# Mutations in a nanobody designed against an Actinomadura branching enzyme

The target is the 1,4-alpha-glucan branching enzyme from Actinomadura.

Target sequence: MGESQRRPVQGEHRYEQEVGSAREHEERPGRSLVTTDHEAIRRWADERGAEPSTVPGSDYGGRPGRLLFDFPGYGGERLEHISWDDWFRTFDERGLNFIYQEHRKDGSQSNFFQLENPHGGDGG

Starting nanobody, numbered sequentially along the chain: QLQLVESGGGLVQAGGSLRLSCTASGSTARMGWFRQGPGKEREFVAVIRLRDGNIYYVDSVKGRFTISRDNAKNTLYLQMNSLKSEDTAVYYCAAEEGYSSRKYYWGKGTRVTVSS

Folding the sequences together gives this model.
Amino acid sequence: MGESQRRPVQGEHRYEQEVGSAREHEERPGRSLVTTDHEAIRRWADERGAEPSTVPGSDYGGRPGRLLFDFPGYGGERLEHISWDDWFRTFDERGLNFIYQEHRKDGSQSNFFQLENPHGGDGG
Amino acid sequence: QLQLVESGGGLVQAGGSLRLSCTASGSTARMGWFRQGPGKEREFVAVIRLRDGNIYYVDSVKGRFTISRDNAKNTLYLQMNSLKSEDTAVYYCAAEEGYSSRKYYWGKGTRVTVSS
């Protein structure tokens, strides 16, 4: 049995609250959070009914393109749903941070997230 | 065009219960509930994915709300128990018609008012 793949948040995050586990939450509504913890990301997505997704990328081997989430009630762009395993493997391989918000300042649920590449280049 | 008809809203005292219903006119990939409280953005409440029956809830309603479906009637239910004043909102049924089409349809909403 393998241990969960946990890597530390990369880079300096002056304005974000660092989250290390799914049990940690925003210290106040409106806070920007940052994590690489897979369980924290999955819980955040599940609480929004969101499914791990990608935009089909330039790779021809079935590898995920840009990482995204498919939120219910938001149509539009073509998205491809992928497994959490593929989403997290890609997330970790690209060295990404997950910047997100749990609630807006008014207490309403937020769907805001950003995949940050601390070493430059494209997120996701 | 997929049509969604909600019912079951009303005025209820805190601690009480309501059951919302939503009937869809055709096949759906996902069905769920959203709500919009006074002066707030519409927020996710619960969704069921019909392919595998997976159910997701916003954390604030877990243990109090139960989503269920009657496939024969093409009807989605939301059983809301232990209602709180912060549950006051217009509740909208939403459905995704097809996975590849990414079309979402919305009901007109049903108002739930929880008085203290």

All structures and outcomes here are computational predictions, and no binding has been measured.

## Y99T + Y104M

This design replaces binder Tyr99, which rests on target His81, and Tyr104, which covers target Pro72, Gly73 and Tyr74. After Y99T + Y104M, the binder is predicted to hold the target far more loosely than the starting sequence, which remains the working design. No reliable binding position emerges. Lost aromatic packing is a plausible cause, though either mutation could be responsible.

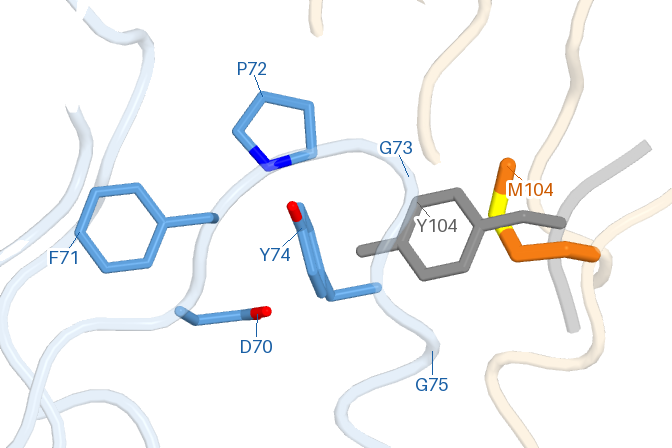
Y104M beside target Pro72, Gly73 and Tyr74, with the old side chain gray, the new one orange and target residues blue. The close-ups each come from a single predicted structure, whose polar contacts are dashed; only those that persist from model to model count as bonds in the text.

## R49N + G98L

Binder Arg49 lies against target Glu51 in a salt bridge, while Gly98 has no lasting contact. The R49N + G98L variant is predicted to bind better and becomes the working design. Asn49 hydrogen-bonds to Glu51, suggesting that a neutral partner suffices, and Leu98 makes no steady contact. Binder Arg30 and Tyr99 lose packing, and binder Asp52 nears the like-charged Glu51, so the contacts do not explain the gain.

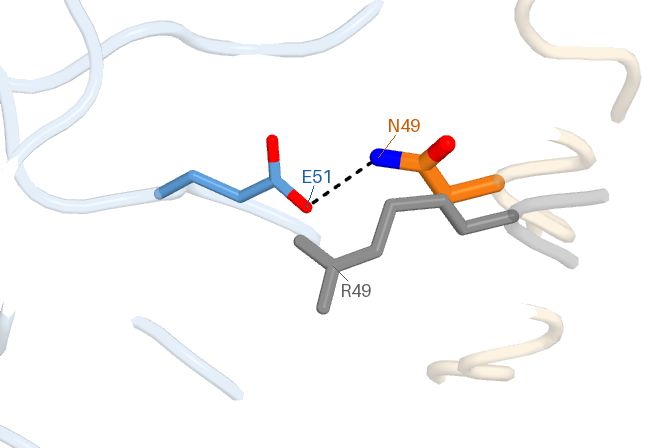
R49N beside target Glu51.

## R102Y + Y104L

Binder Arg102 pairs with target Asp70 and leans on target Arg78, while Tyr104 covers the target's Pro72–Tyr74 loop. R102Y + Y104L makes predicted binding far weaker and is dropped. The complex has no dependable arrangement, perhaps because tyrosine cannot form the salt bridge and leucine lacks a flat ring.

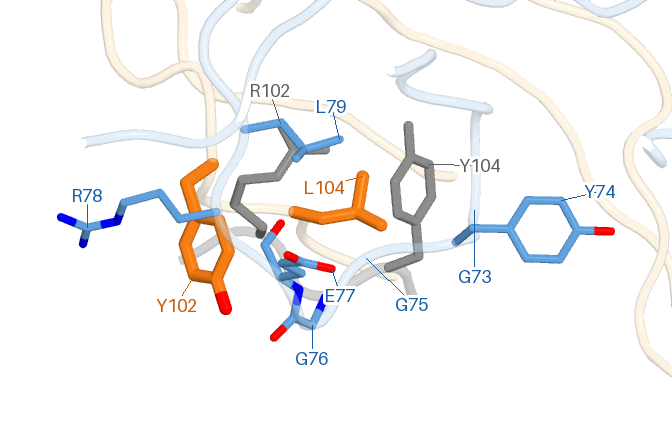
R102Y + Y104L along target Gly73 to Leu79.

## R102S + Y104H

The same binder residues, Arg102 at target Asp70 and Tyr104 on the loop, become serine and histidine. After R102S + Y104H, the modelled hold is far looser, and the working design stands. The binder's placement is uncertain. Histidine keeps a small ring, but serine probably lacks the reach and charge that Asp70 favors.

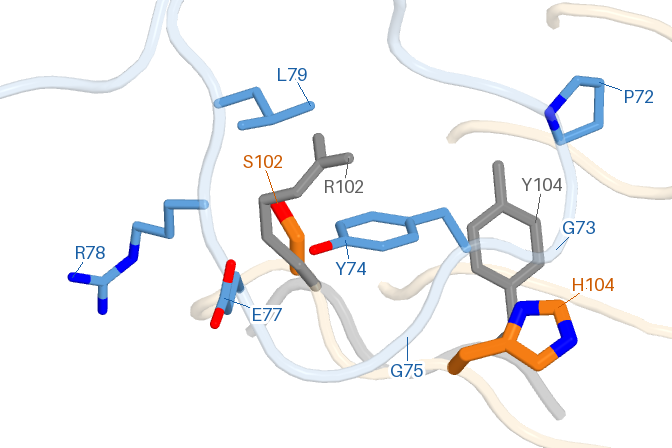
R102S + Y104H near target Pro72 to Gly75 and Arg78.

## R30K + Y56N

Binder Arg30 forms a salt bridge with target Asp70, and Tyr56 sits against target Asp46 and Gly49 at a helix end. The R30K + Y56N variant is predicted to bind worse and is set aside. Lys30 pairs with both Asp70 and target Glu51, but Asn56 only grazes its neighbors. Reduced packing may explain the loss, although neither mutation is isolated.

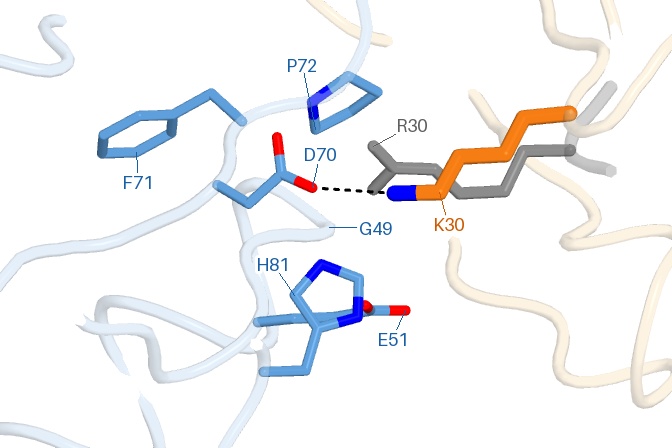
R30K near target Glu51, Asp70 and Pro72.

## R30Y

Binder Arg30, the charged partner of target Asp70, becomes tyrosine. R30Y makes computed binding far weaker and is not kept. No convincing complex forms, which suggests that a bulky neutral ring cannot stand in for the positive charge.

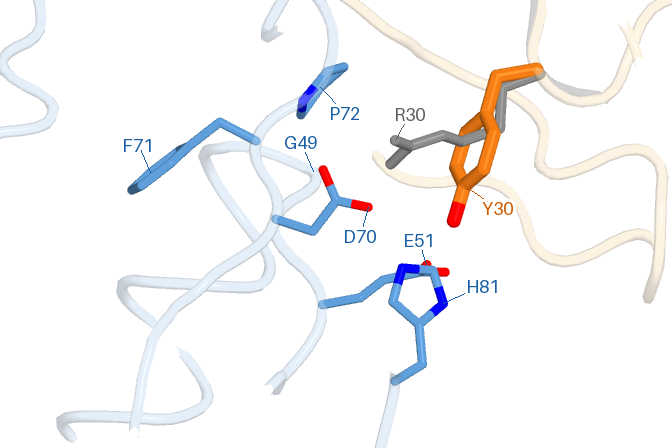
R30Y overlaid on the earlier design's pose, near target Glu51, Asp70 and Pro72.

## R30D

Here aspartate replaces binder Arg30, reversing the charge that faces target Asp70. After R30D, the binder is expected to hold on far more loosely, so Arg30 stays. The model cannot place this variant reliably. The salt bridge is no longer possible, and the two carboxylates probably repel.

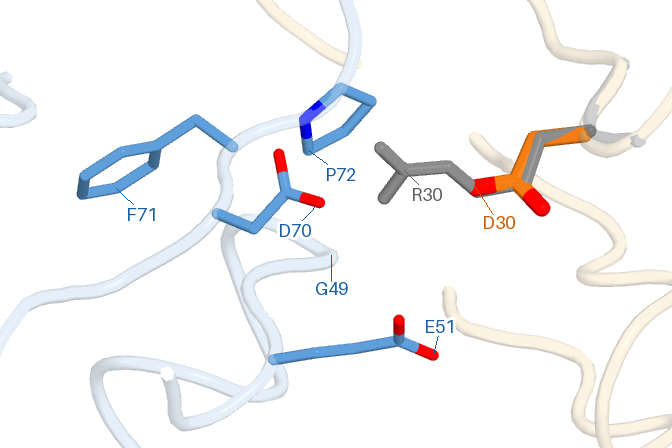
R30D overlaid on the earlier design's pose, near target Glu51 and Asp70.

## Y56L + Y104L

Leucines replace binder Tyr56, on target Asp46 and Gly49, and Tyr104, on the target's Pro72–Tyr74 loop. The Y56L + Y104L variant is predicted to bind far worse and is discarded. Its position is unresolved. Both target patches contain glycine, whose exposed backbone may suit a flat ring better than a branched side chain.

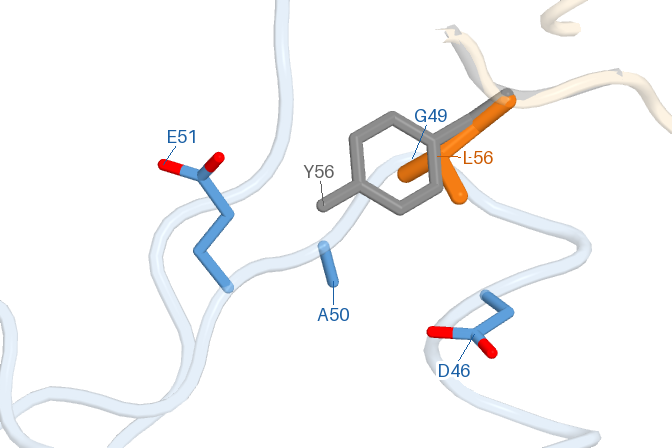
Y56L overlaid on the earlier design's pose, near target Asp46, Gly49 and Glu51.

## R51K + Y56L

Binder Arg51 only brushes target His81, whereas Tyr56 presses against target Asp46 and Gly49. R51K + Y56L makes modelled binding far weaker, and neither mutation is kept. No trustworthy complex results. Tyr56 has more contact to lose and is the likelier cause, but Lys51 may contribute.

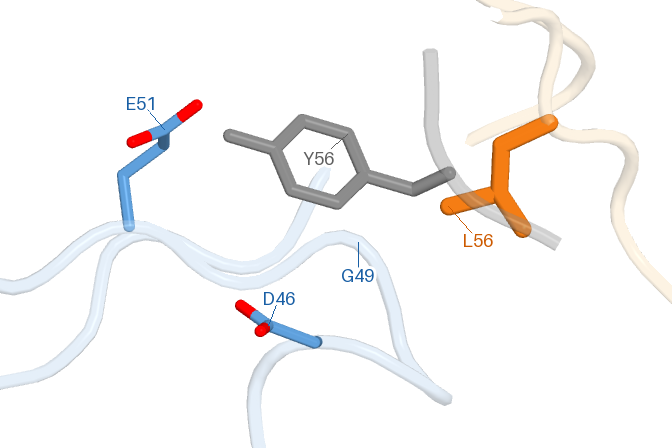
Y56L beside target Asp46, Gly49 and Glu51.

## V47H + N49R

Binder Val47 touches target Pro72, and Asn49 hydrogen-bonds to target Glu51. After V47H + N49R, the predicted hold is far looser, leaving the working design unchanged. The binder finds no clear position. Since the starting design accommodates Arg49, suspicion falls on the larger, more polar histidine beside Pro72, though it is not tested alone.

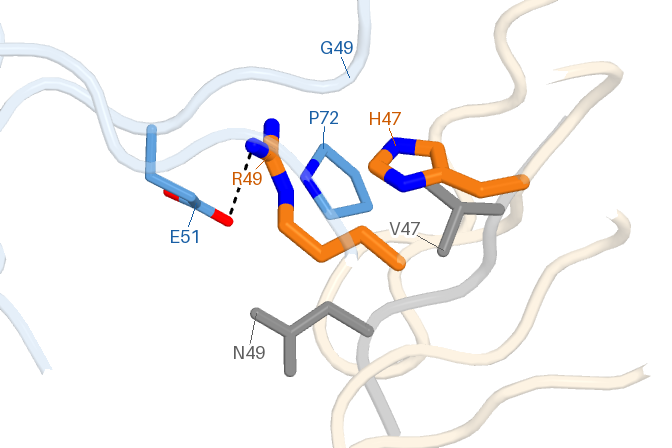
V47H + N49R beside target Gly49, Glu51 and Pro72.

## R30L + N49H

This design changes binder Arg30 and Asn49, the respective partners of target Asp70 and Glu51. The R30L + N49H variant is computed to bind far worse and is dropped. Its contacts cannot be assigned. Leucine cannot pair with Asp70, which fits the single mutations at position 30, while the effect of His49 is unknown.

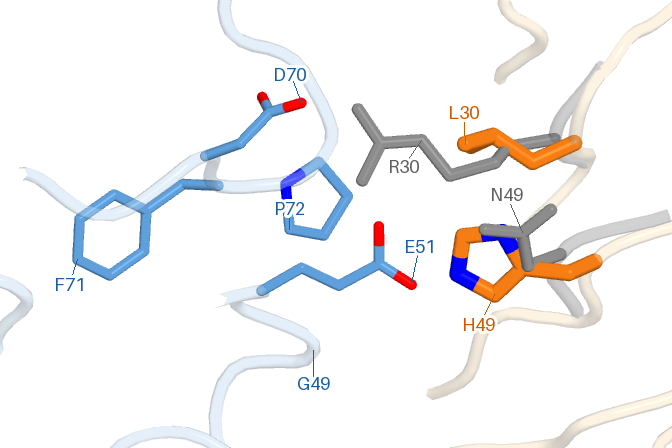
R30L + N49H overlaid on the earlier design's pose, near target Glu51 and Asp70.

## T28A

Binder Thr28, which has no persistent contact with the target, becomes alanine. T28A makes predicted binding stronger and joins R49N + G98L in the working design. Ala28 also makes no steady contact, but binder Arg30 regains packing against target Pro72, and Tyr104 gains a hydrogen bond to the backbone of target Gly73. The benefit appears indirect, perhaps through a shift in the loop leading to Arg30.

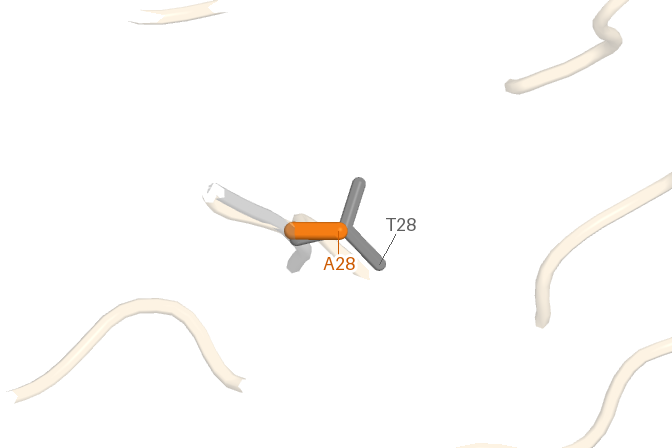
T28A, with no target residue close enough to draw.

## Y56S + Y104T

Binder Tyr56 now contacts target Asp46, Gly49 and Glu51, hydrogen-bonding to the last, and Tyr104 both covers and hydrogen-bonds to the target's Pro72–Tyr74 loop. After Y56S + Y104T, the binder is predicted to hold on far more loosely, so both tyrosines stay. Ser56 scarcely reaches Asp46 and Gly49, and Thr104 only skims target Gly73 and Gly75. Binder Arg102 also loses its hydrogen bond to the backbone of target Glu77. A new salt bridge from binder Arg51 to target Glu51 apparently cannot offset these losses.

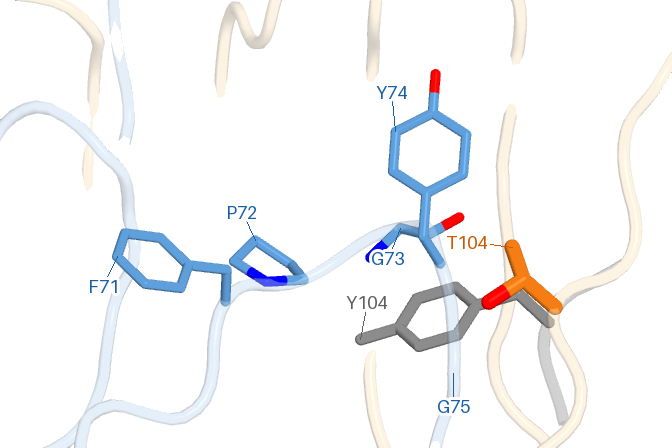
Y104T beside target Phe71 to Gly75.

## Y99F + S100G

Binder Tyr99 has no stable contact at this stage, and Ser100 lightly touches target Arg78. The Y99F + S100G variant is predicted to bind better, and both mutations enter the working design. Contacts at these positions are unchanged, but binder Arg102 adds packing against target Asp70, while binder Arg51 approaches the like-charged Arg78. Glycine's flexibility may help Arg102 settle, although the gain cannot be assigned to either mutation.

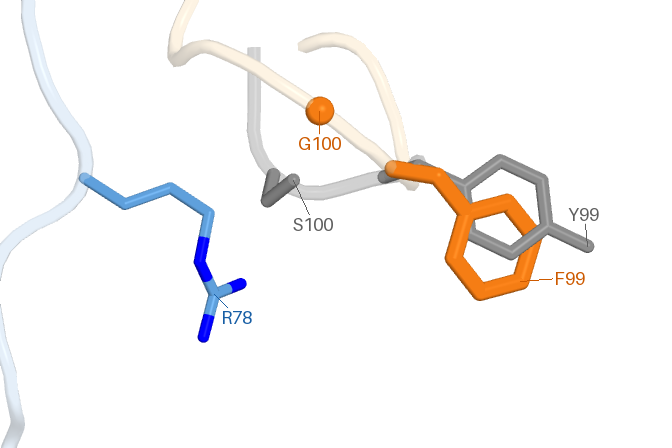
Y99F + S100G near target Arg78.

## R30L + R102K

Binder Arg30 and Arg102 both form salt bridges with target Asp70. Arg102 also lies along the target's Gly75–Leu79 stretch and hydrogen-bonds to the backbone of target Tyr74 and Glu77. R30L + R102K makes computed binding far weaker and is rejected. No credible placement remains. Leucine removes one charge, and lysine probably cannot reproduce arginine's spread of hydrogen bonds.

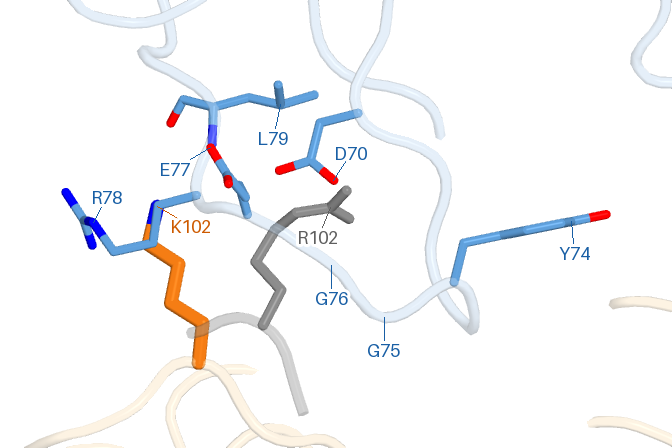
R102K overlaid on the earlier design's pose, near target Asp70 and Tyr74 to Leu79.

## Y56E

Glutamate replaces binder Tyr56, which rests on target Asp46, Gly49 and Glu51. After Y56E, the expected hold is far looser, and Tyr56 is retained. The complex is poorly defined, likely because the mutation removes the ring and puts a negative charge near two acidic residues.

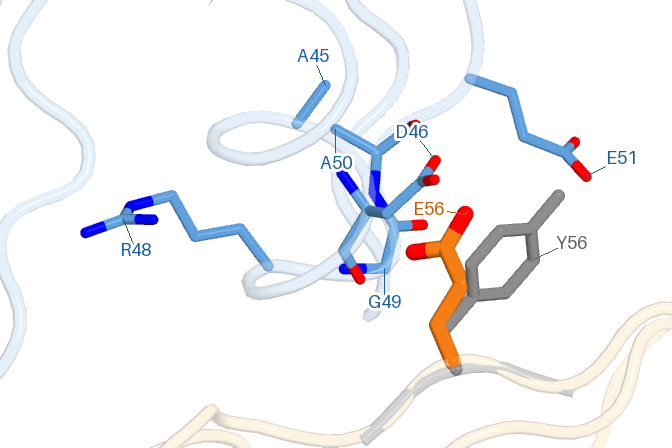
Y56E overlaid on the earlier design's pose, near target Asp46, Gly49 and Glu51.

## R102N + K103Y

Binder Arg102 engages target Asp70 and the loop beyond it, while Lys103 has no regular partner. The R102N + K103Y variant is modelled to bind far worse and is not adopted. It has no dependable binding position. Asparagine, short and neutral, probably cannot span Asp70 and the loop, though Tyr103 may also matter.

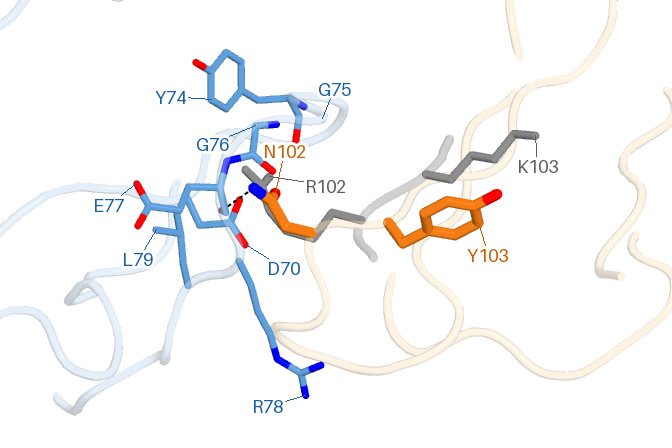
R102N + K103Y near target Asp70 and Tyr74 to Leu79.

## Y56Q + R102F

This design alters binder Tyr56, at target Asp46, Gly49 and Glu51, and Arg102, at target Asp70 and the adjoining loop. Y56Q + R102F makes predicted binding far weaker and is dropped. The model settles on no reliable complex, plausibly because glutamine gives up ring packing and phenylalanine offers neither charge nor side-chain hydrogen bonds.

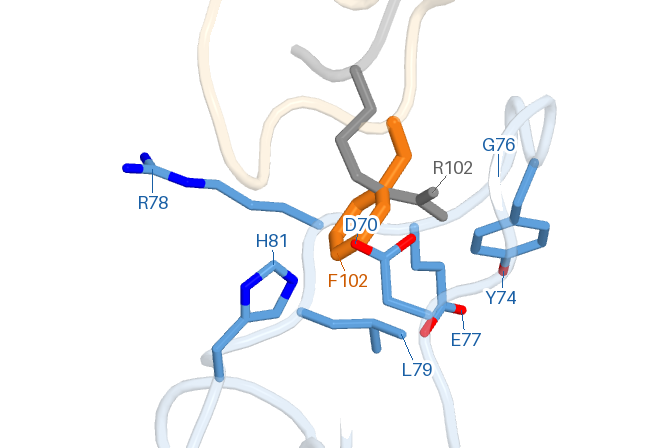
R102F near target Asp70, Tyr74, Glu77 and Arg78.

## The final design and what the predictions favor

The best design carries T28A + R49N + G98L + Y99F + S100G. It is predicted to bind far better than the start, with a confidently modelled interface.

Final sequence: QLQLVESGGGLVQAGGSLRLSCTASGSAARMGWFRQGPGKEREFVAVINLRDGNIYYVDSVKGRFTISRDNAKNTLYLQMNSLKSEDTAVYYCAAEELFGSRKYYWGKGTRVTVSS

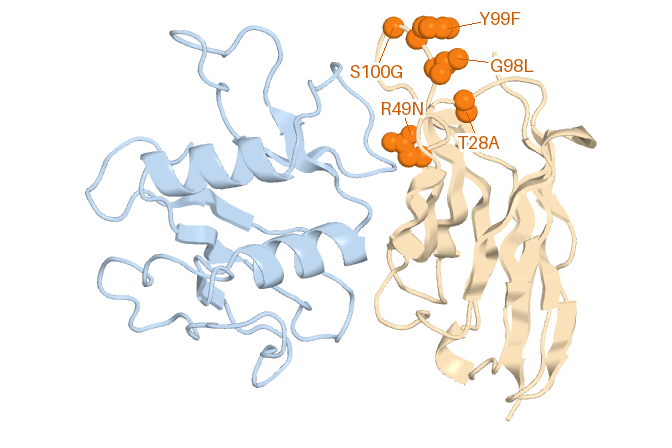
The final complex, with the target pale blue, the binder pale orange and side chains that differ from the start as orange spheres.

The predictions favor arginines at binder positions 30 and 102, both paired with target Asp70. They also favor tyrosines at 56 and 104, which combine flat packing with hydrogen bonds around target Gly49 and Gly73. Single mutations support Arg30 and Tyr56, whereas the evidence for Arg102 and Tyr104 comes only from paired mutations.

Binder Phe34, Phe44, Val47 and Trp106 supply hydrophobic packing around target Pro72 and Gly73. Binder Asn49 provides a polar partner for target Glu51, and binder Lys62 a positive one for target Glu47.

The modelled gains come from designs that preserve this core, mostly by changing nearby loop residues with little direct contact. The changes to avoid are neutral or acidic residues in place of the arginines facing Asp70, and smaller or nonaromatic replacements for either tyrosine.